Reshaping a minibinder against a transposase

The surface this binder covers is a largely helical face of a transposase from Enterobacterales, where hydrocarbon side chains lie among polar and charged ones. The target sequence may represent a single domain of the protein.

Target sequence: SHRGSLLLCELIIRWPSLQQLKRARRDTIRNFLNAKGGRAMALTEQRVASIDNAIPLTTDPSVIEANALMATALATQIKVVSEIIKTYDERIEALFDTLPDAELFKSLPGMGPCMGPRMLAALGDNRDRFNSAEEIQNYAGIAPVTERSGQKSWVHWRWQCAKFVRQTFVEWAAKTVNSSYWARLYYQGLREKGKSHQSAIRALAFKWIRIIYRCWKARTQYDEAKYLLALEARHSPLLGNDSNLLIVF

Starting binder, 94 residues: MDKFFELSRRFIRLFLRLMDAEEKGNYKEAKKDLDEIEKLFEELKKSFFKDSSSDSTSSDKEKKQFKELAELYFKAKYYFRLFEKKKDKKDKKD

Here is the predicted structure of the unmutated complex.
Amino acid sequence: SHRGSLLLCELIIRWPSLQQLKRARRDTIRNFLNAKGGRAMALTEQRVASIDNAIPLTTDPSVIEANALMATALATQIKVVSEIIKTYDERIEALFDTLPDAELFKSLPGMGPCMGPRMLAALGDNRDRFNSAEEIQNYAGIAPVTERSGQKSWVHWRWQCAKFVRQTFVEWAAKTVNSSYWARLYYQGLREKGKSHQSAIRALAFKWIRIIYRCWKARTQYDEAKYLLALEARHSPLLGNDSNLLIVF
Amino acid sequence: MDKFFELSRRFIRLFLRLMDAEEKGNYKEAKKDLDEIEKLFEELKKSFFKDSSSDSTSSDKEKKQFKELAELYFKAKYYFRLFEKKKDKKDKKD
Repeated sequence: SHRGSLLLCELIIRWPSLQQLKRARRDTIRNFLNAKGGRAMALTEQRVASIDNAIPLTTDPSVIEANALMATALATQIKVVSEIIKTYDERIEALFDTLPDAELFKSLPGMGPCMGPRMLAALGDNRDRFNSAEEIQNYAGIAPVTERSGQKSWVHWRWQCAKFVRQTFVEWAAKTVNSSYWARLYYQGLREKGKSHQSAIRALAFKWIRIIYRCWKARTQYDEAKYLLALEARHSPLLGNDSNLLIVF
Repeated sequence: MDKFFELSRRFIRLFLRLMDAEEKGNYKEAKKDLDEIEKLFEELKKSFFKDSSSDSTSSDKEKKQFKELAELYFKAKYYFRLFEKKKDKKDKKD
């Protein structure tokens, strides 16, 4: 988790080089780790033992000092960015329950207190922005896209907004595998046919976008039981055949 | 220090100003700060993707940093829209 990363940043800021860290008294390090990072004494002892076994990359004092200054600067930046992100997450969560679409997003599987607000951020507040589920799918880049330059994956960073939206839908779809019956069956079926995890999740996200669009446009909550009945009524392969019904039940 | 890291530092400082303006309820200053952040984010993108040959020399840390800064930027834009809507509702009641 990010908590372990912040502890590492605090350690680097206090002892910016391995040489400095090895010189510190073990009790001093132990107390620091307990004060900054936690409650698990076994984990603290593992970390202290790792210091004793660490091998420096260099002994050149000039290189060590330059690297220590750079490490401190980078660790400080990471710490500040993490704190700012946490603040915005908390602010967004605090406002989410006051928004008109909150109950709609809460009705969807996998839309816990963190994902619901993120999804609302990804879609925005203007329903008229999208006139079909296909427009959301295209905006998020969920459909397969042939890499035109192929050799330069970083070229696509210019589509940061679309990337955030894609990640949001993909991460949400992954959460629904354990919280929605039809989503689990659909995912498992694709994996049994040999599709990769990522490919199966993108396909699942594609279907979820059609469902969320209908709910969002109609201002209605998602109802898993009602959706399952509709799938059953049209004999959808998502529910499987008679032999698979025995497994499901 | 590399241009990307200097831009990143300036970017982070602007967010501290934006957060302060938002905490004080100063919509006008928050909007101004967010506009400056948007301009700097475009520069940050150009610095990160500037040269095909230099892209191969980008560290994994720089890529992770850029991803985190982009995430922060989009969350802040969304929060500002909510902040703006909250202000409009309050003004209407008055």

At the start, the binder's first and third helices lie along the target helix that carries L74, V81, I84, Y88, R91 and L95. The binder also reaches target L120, A121 and D125, and a patch formed by target W157, Q160 and C161.

Every structure and binding outcome here is a model's prediction, and none comes from an experiment. Each candidate makes one substitution in the working design, the best binder so far, and is compared with it.

1. Problem: L18, in the binder's first helix, only grazes target Y88. What happens with L18Y? Solution: Computed binding goes down, and the working design keeps leucine. The model cannot place this candidate with confidence, so there are no reliable new contacts to read. The larger ring may fit poorly beside Y88 or disturb the binder's own packing, but so light an original contact explains little.

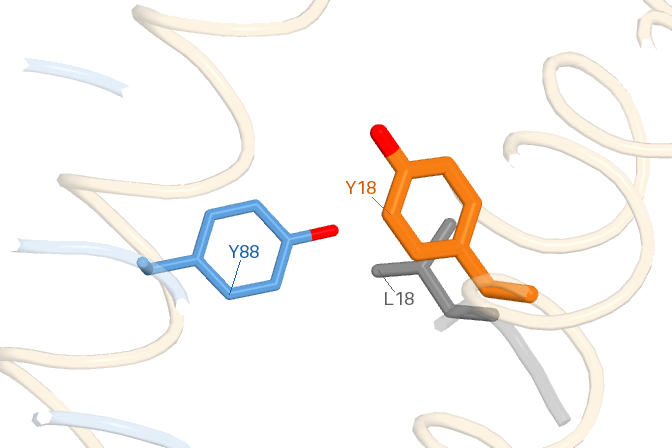
L18Y is shown near target Y88, with the old side chain gray, the new one orange and target residues blue, as in all the close-ups. Here and below, any dashes link polar atoms that lie close in one sampled model; a bond that most other predictions lack is treated as absent in the text.

2. Problem: F49, in the binder's second helix, rests against target W157. How does F49V fare? Solution: The modelled interface is about as good as before, and the substitution is not adopted. Valine makes no consistent contact with the target. Since the aromatic pairing can go at no evident cost, it probably contributes little.

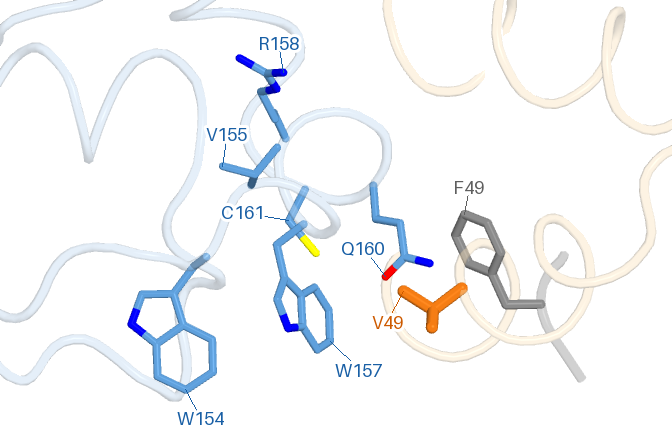
F49V is shown with target residues including W157, Q160 and C161.

3. Problem: F74, in the binder's third helix, lies against target Q160 and C161. What does F74Q do? Solution: The modelled interface improves, and F74Q enters the working design. Glutamine has no lasting contact with the target, while elsewhere binder K61 now meets target L74. One reading is that the phenyl ring favors a less suitable seating, and that a polar side chain content to face water lets the binder settle differently. The contacts alone do not establish this.

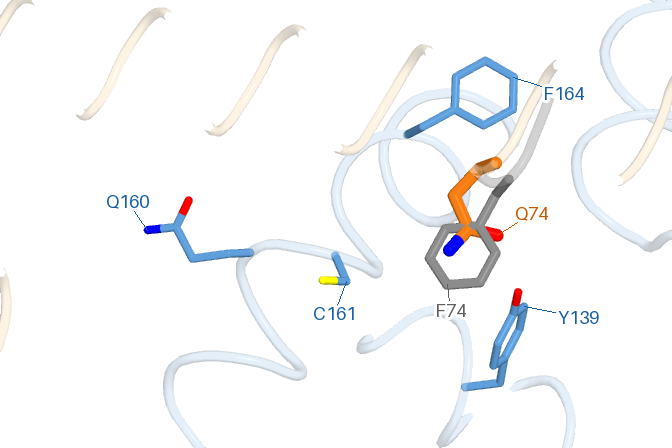
F74Q is shown with target Y139, Q160, C161 and F164.

4. Problem: L72, in the binder's third helix, sits among target V81, I84, I85 and Y88. What follows from L72H? Solution: Computed binding goes down sharply, so leucine stays. No dependable bound arrangement emerges. These target residues form a hydrophobic patch across successive helical turns, and histidine probably brings polar nitrogens into a place with few hydrogen-bonding partners to replace water.

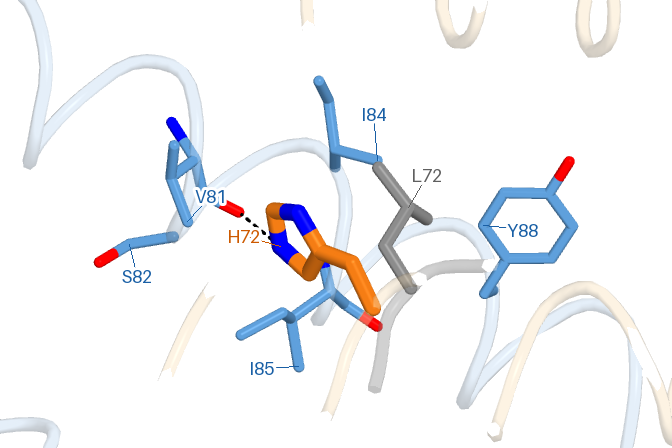
L72H is shown with target V81, I84, I85 and Y88.

5. Problem: Y79, further along the same binder helix, contacts target Y88, R91, I92 and L95. What is the effect of Y79K? Solution: The modelled interface deteriorates severely, and tyrosine is retained. The model is unsure where this candidate sits. A narrow, flexible lysine likely cannot replace the broad ring that covers these side chains, and it brings a charge into largely nonpolar surroundings.

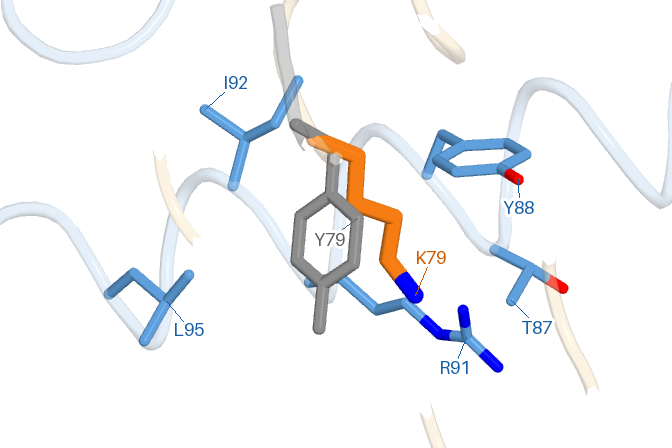
Y79K is overlaid on the earlier design's pose, with target Y88, R91, I92 and L95.

6. Problem: K77, also in the binder's third helix, has no regular contact with the target. Does K77H make a difference? Solution: Computed binding holds roughly level, and the working design is unchanged. Histidine likewise stays clear of the target, although neighboring binder Y78 gains a contact with target F164. Position 77 seems to lie outside the interface, which would explain why either side chain serves.

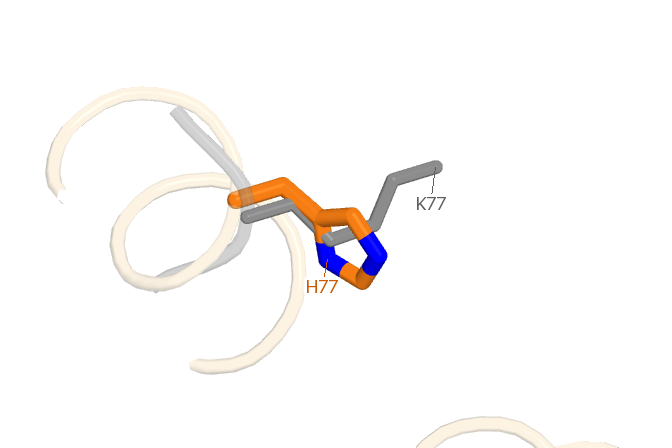
K77H is shown with the old binder overlaid on the new pose and no target residue near enough to draw.

7. Problem: In the working design, K45 of the binder's second helix touches target W157. What comes of K45R? Solution: The modelled interface neither improves nor deteriorates appreciably, so lysine remains. Arginine keeps the positive charge but makes no persistent target contact, and binder Y78 again picks up target F164. Together with F49V, this suggests that the second helix's contacts with W157 are peripheral.

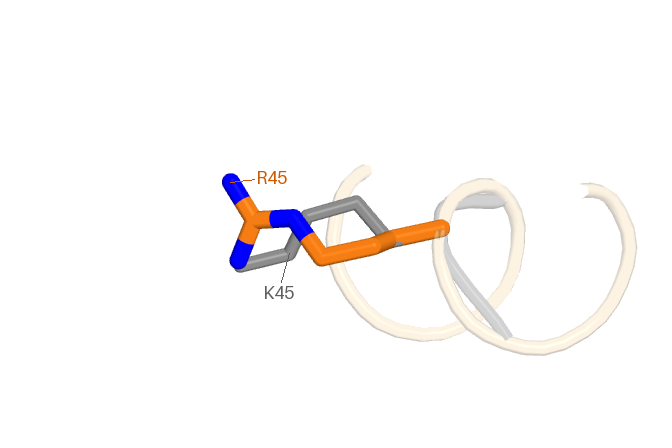
K45R is shown with the old binder overlaid on the new pose, without any target residue in drawing range.

8. Problem: E71, in the binder's third helix, leans on target I85. How does the design respond to E71V? Solution: Computed binding goes down by a wide margin, and glutamate is kept. The candidate's placement is too uncertain to yield contacts. Valine might seem a natural partner for isoleucine, and the original contact does not explain the loss. Possibly its short, branched side chain supports the helix poorly, or glutamate's reach and charge matter here.

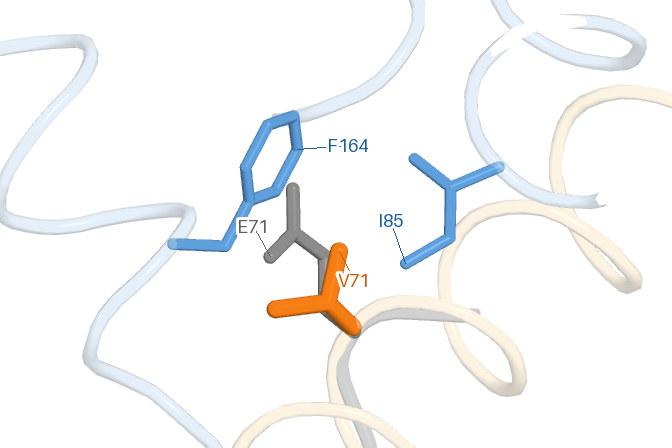
E71V is overlaid on the earlier design's pose, with target I85 and F164.

9. Problem: E22, in the binder's first helix, forms a hydrogen bond with target Y88 and a salt bridge with target R91. What does E22D bring? Solution: The modelled interface deteriorates, and the substitution is dropped. The model finds no trustworthy docking for it. Aspartate has the same charge but is one methylene shorter, so it plausibly cannot reach both partners with good geometry.

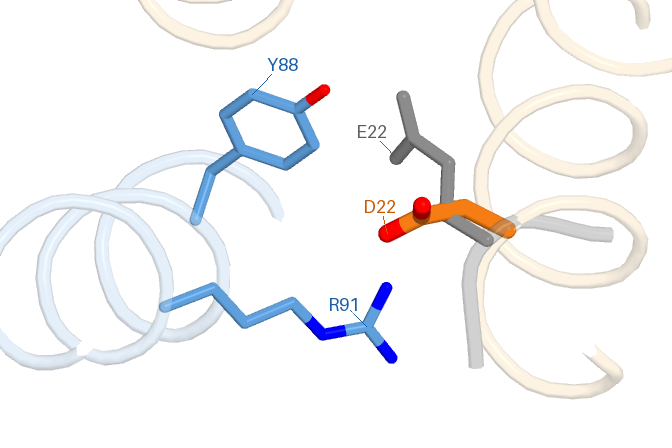
E22D is shown with target Y88 and R91.

10. Problem: M19, in the binder's first helix, nestles against target I84, T87 and Y88 and shares a hydrogen bond with target R91 through the backbone. What happens with M19Y? Solution: There is little change in computed binding, and methionine stays. Tyrosine lies against T87 and R91 and preserves the hydrogen bond, but gives up I84 and Y88. The position appears open enough to take a ring, with one set of contacts traded for another.

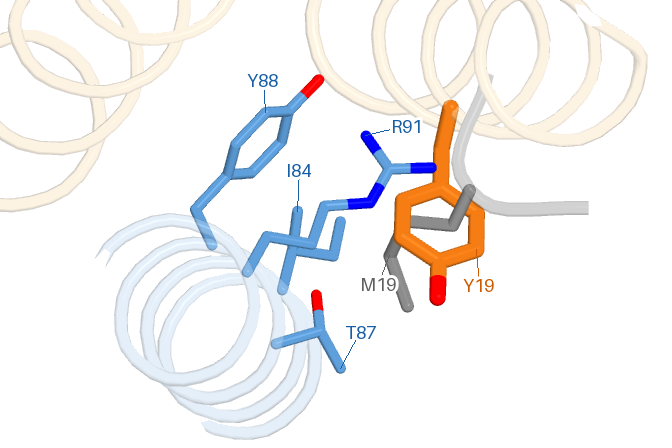
M19Y is shown with target I84, T87, Y88 and R91.

11. Problem: Binder M19 still has those contacts with target I84, T87, Y88 and R91. How does M19L compare? Solution: The modelled interface comes out much the same, so the working design stands. Leucine touches all four residues and keeps the backbone hydrogen bond, while binder Y78 gains target F164. That bond survives with all three side chains, which may help explain the tolerance at this position.

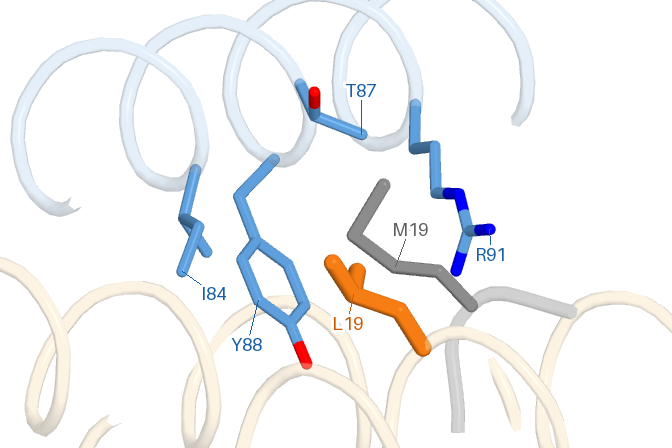
M19L is shown with target I84, T87, Y88 and R91.

12. Problem: Binder Y79 covers target Y88, R91, I92 and L95. What is the result of Y79E? Solution: Computed binding goes down steeply, and tyrosine again remains. The model cannot settle on a bound position. Glutamate could in principle pair with R91, yet both charges cause large losses here. The likely common cause is removing the ring and putting a charged group against nonpolar surface.

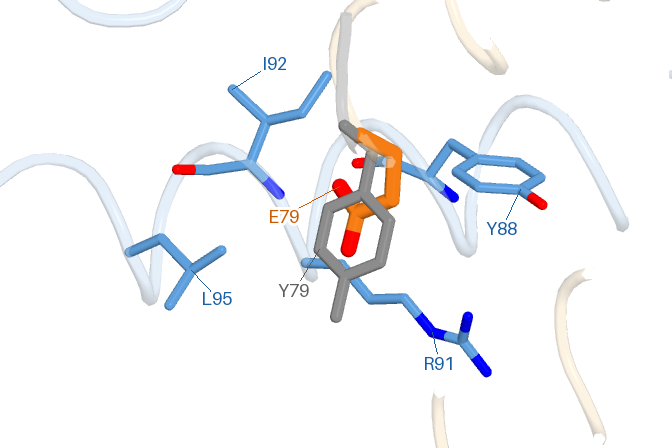
Y79E is overlaid on the earlier design's pose, with target Y88, R91, I92 and L95.

13. Problem: K61, in the binder's third helix, touches target L74. What does K61L do? Solution: Computed binding goes up, and K61L joins F74Q in the working design. Leucine fits against target I12, A71 and L74, and binder K64 gains a contact with target S5. The three residues around the leucine are all nonpolar, so it probably fills this patch better than lysine does, with no charge to keep hydrated.

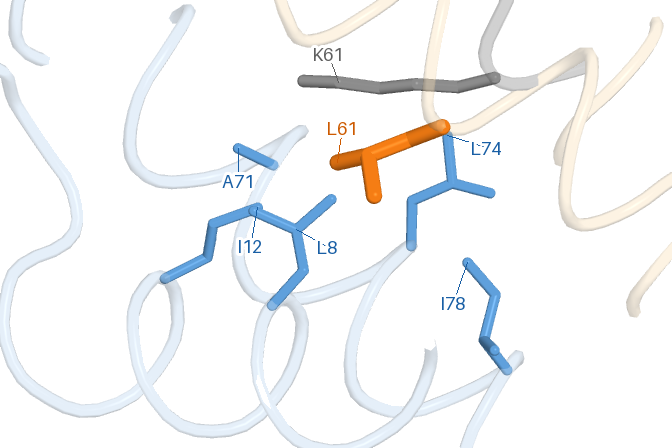
K61L is shown with target L8, I12, A71, L74 and I78.

14. Problem: K85, toward the end of the binder's third helix, lies against target D125 and forms a salt bridge with it. How does K85I fare? Solution: The modelled interface improves, and K85I is carried forward. Isoleucine cannot form the salt bridge, but it contacts target L99, L120, G124 and D125. Elsewhere, binder F15 gains target I84, and binder E22 and K75 now press against target Y88 while binder L72 and A76 lose it. Covering the two target leucines likely outweighs an ion pair weakened by water, although the other shifts may contribute.

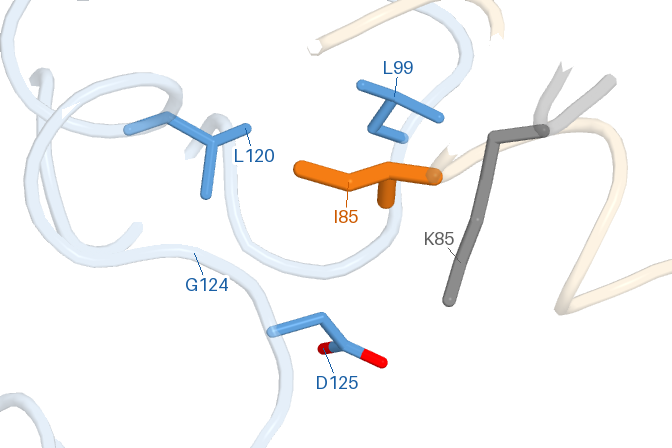
K85I is shown with target L99, L120, G124 and D125.

The best design overall carries K61L/F74Q/K85I. Its computed binding is far above that of the starting binder, and the model is confident of its interface.

Final binder: MDKFFELSRRFIRLFLRLMDAEEKGNYKEAKKDLDEIEKLFEELKKSFFKDSSSDSTSSDLEKKQFKELAELYQKAKYYFRLFEIKKDKKDKKD

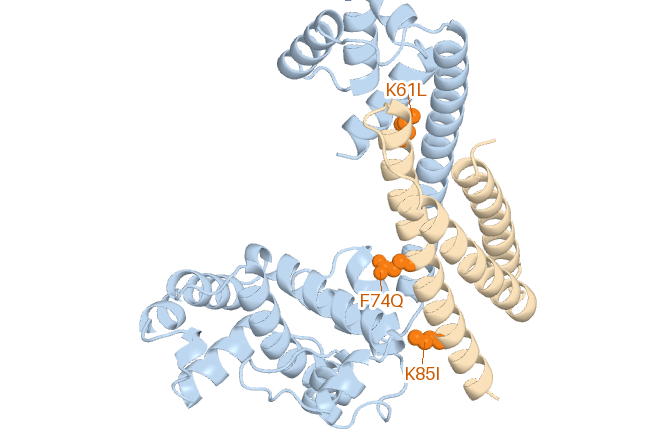
The whole final complex is shown with the target pale blue, the binder pale orange and the side chains that differ from the start as orange spheres.

For this target, the predictions favor a helical binder that covers a long nonpolar strip. At its center, binder 72 suits leucine against target V81, I84 and I85, and binder 79 suits tyrosine against target Y88, R91, I92 and L95. The ends favor branched hydrophobic side chains: leucine at binder 61 for target I12, A71, L74 and I78, and isoleucine at binder 85 for target L99 and L120. Binder Y78 and L82 also make broad contacts near target P117 and A121, though neither is tested by substitution.

Among polar residues, the predictions favor glutamate at binder 22, within hydrogen-bonding reach of target Y88, glutamate at 71 beside target I85, and glutamine over phenylalanine at 74. Binder 19 accepts methionine, leucine or tyrosine, and the changes tried at 45, 49 and 77 matter little. They argue against a charge at binder 79, histidine at 72, valine at 71, a shorter acid at 22 and tyrosine at 18.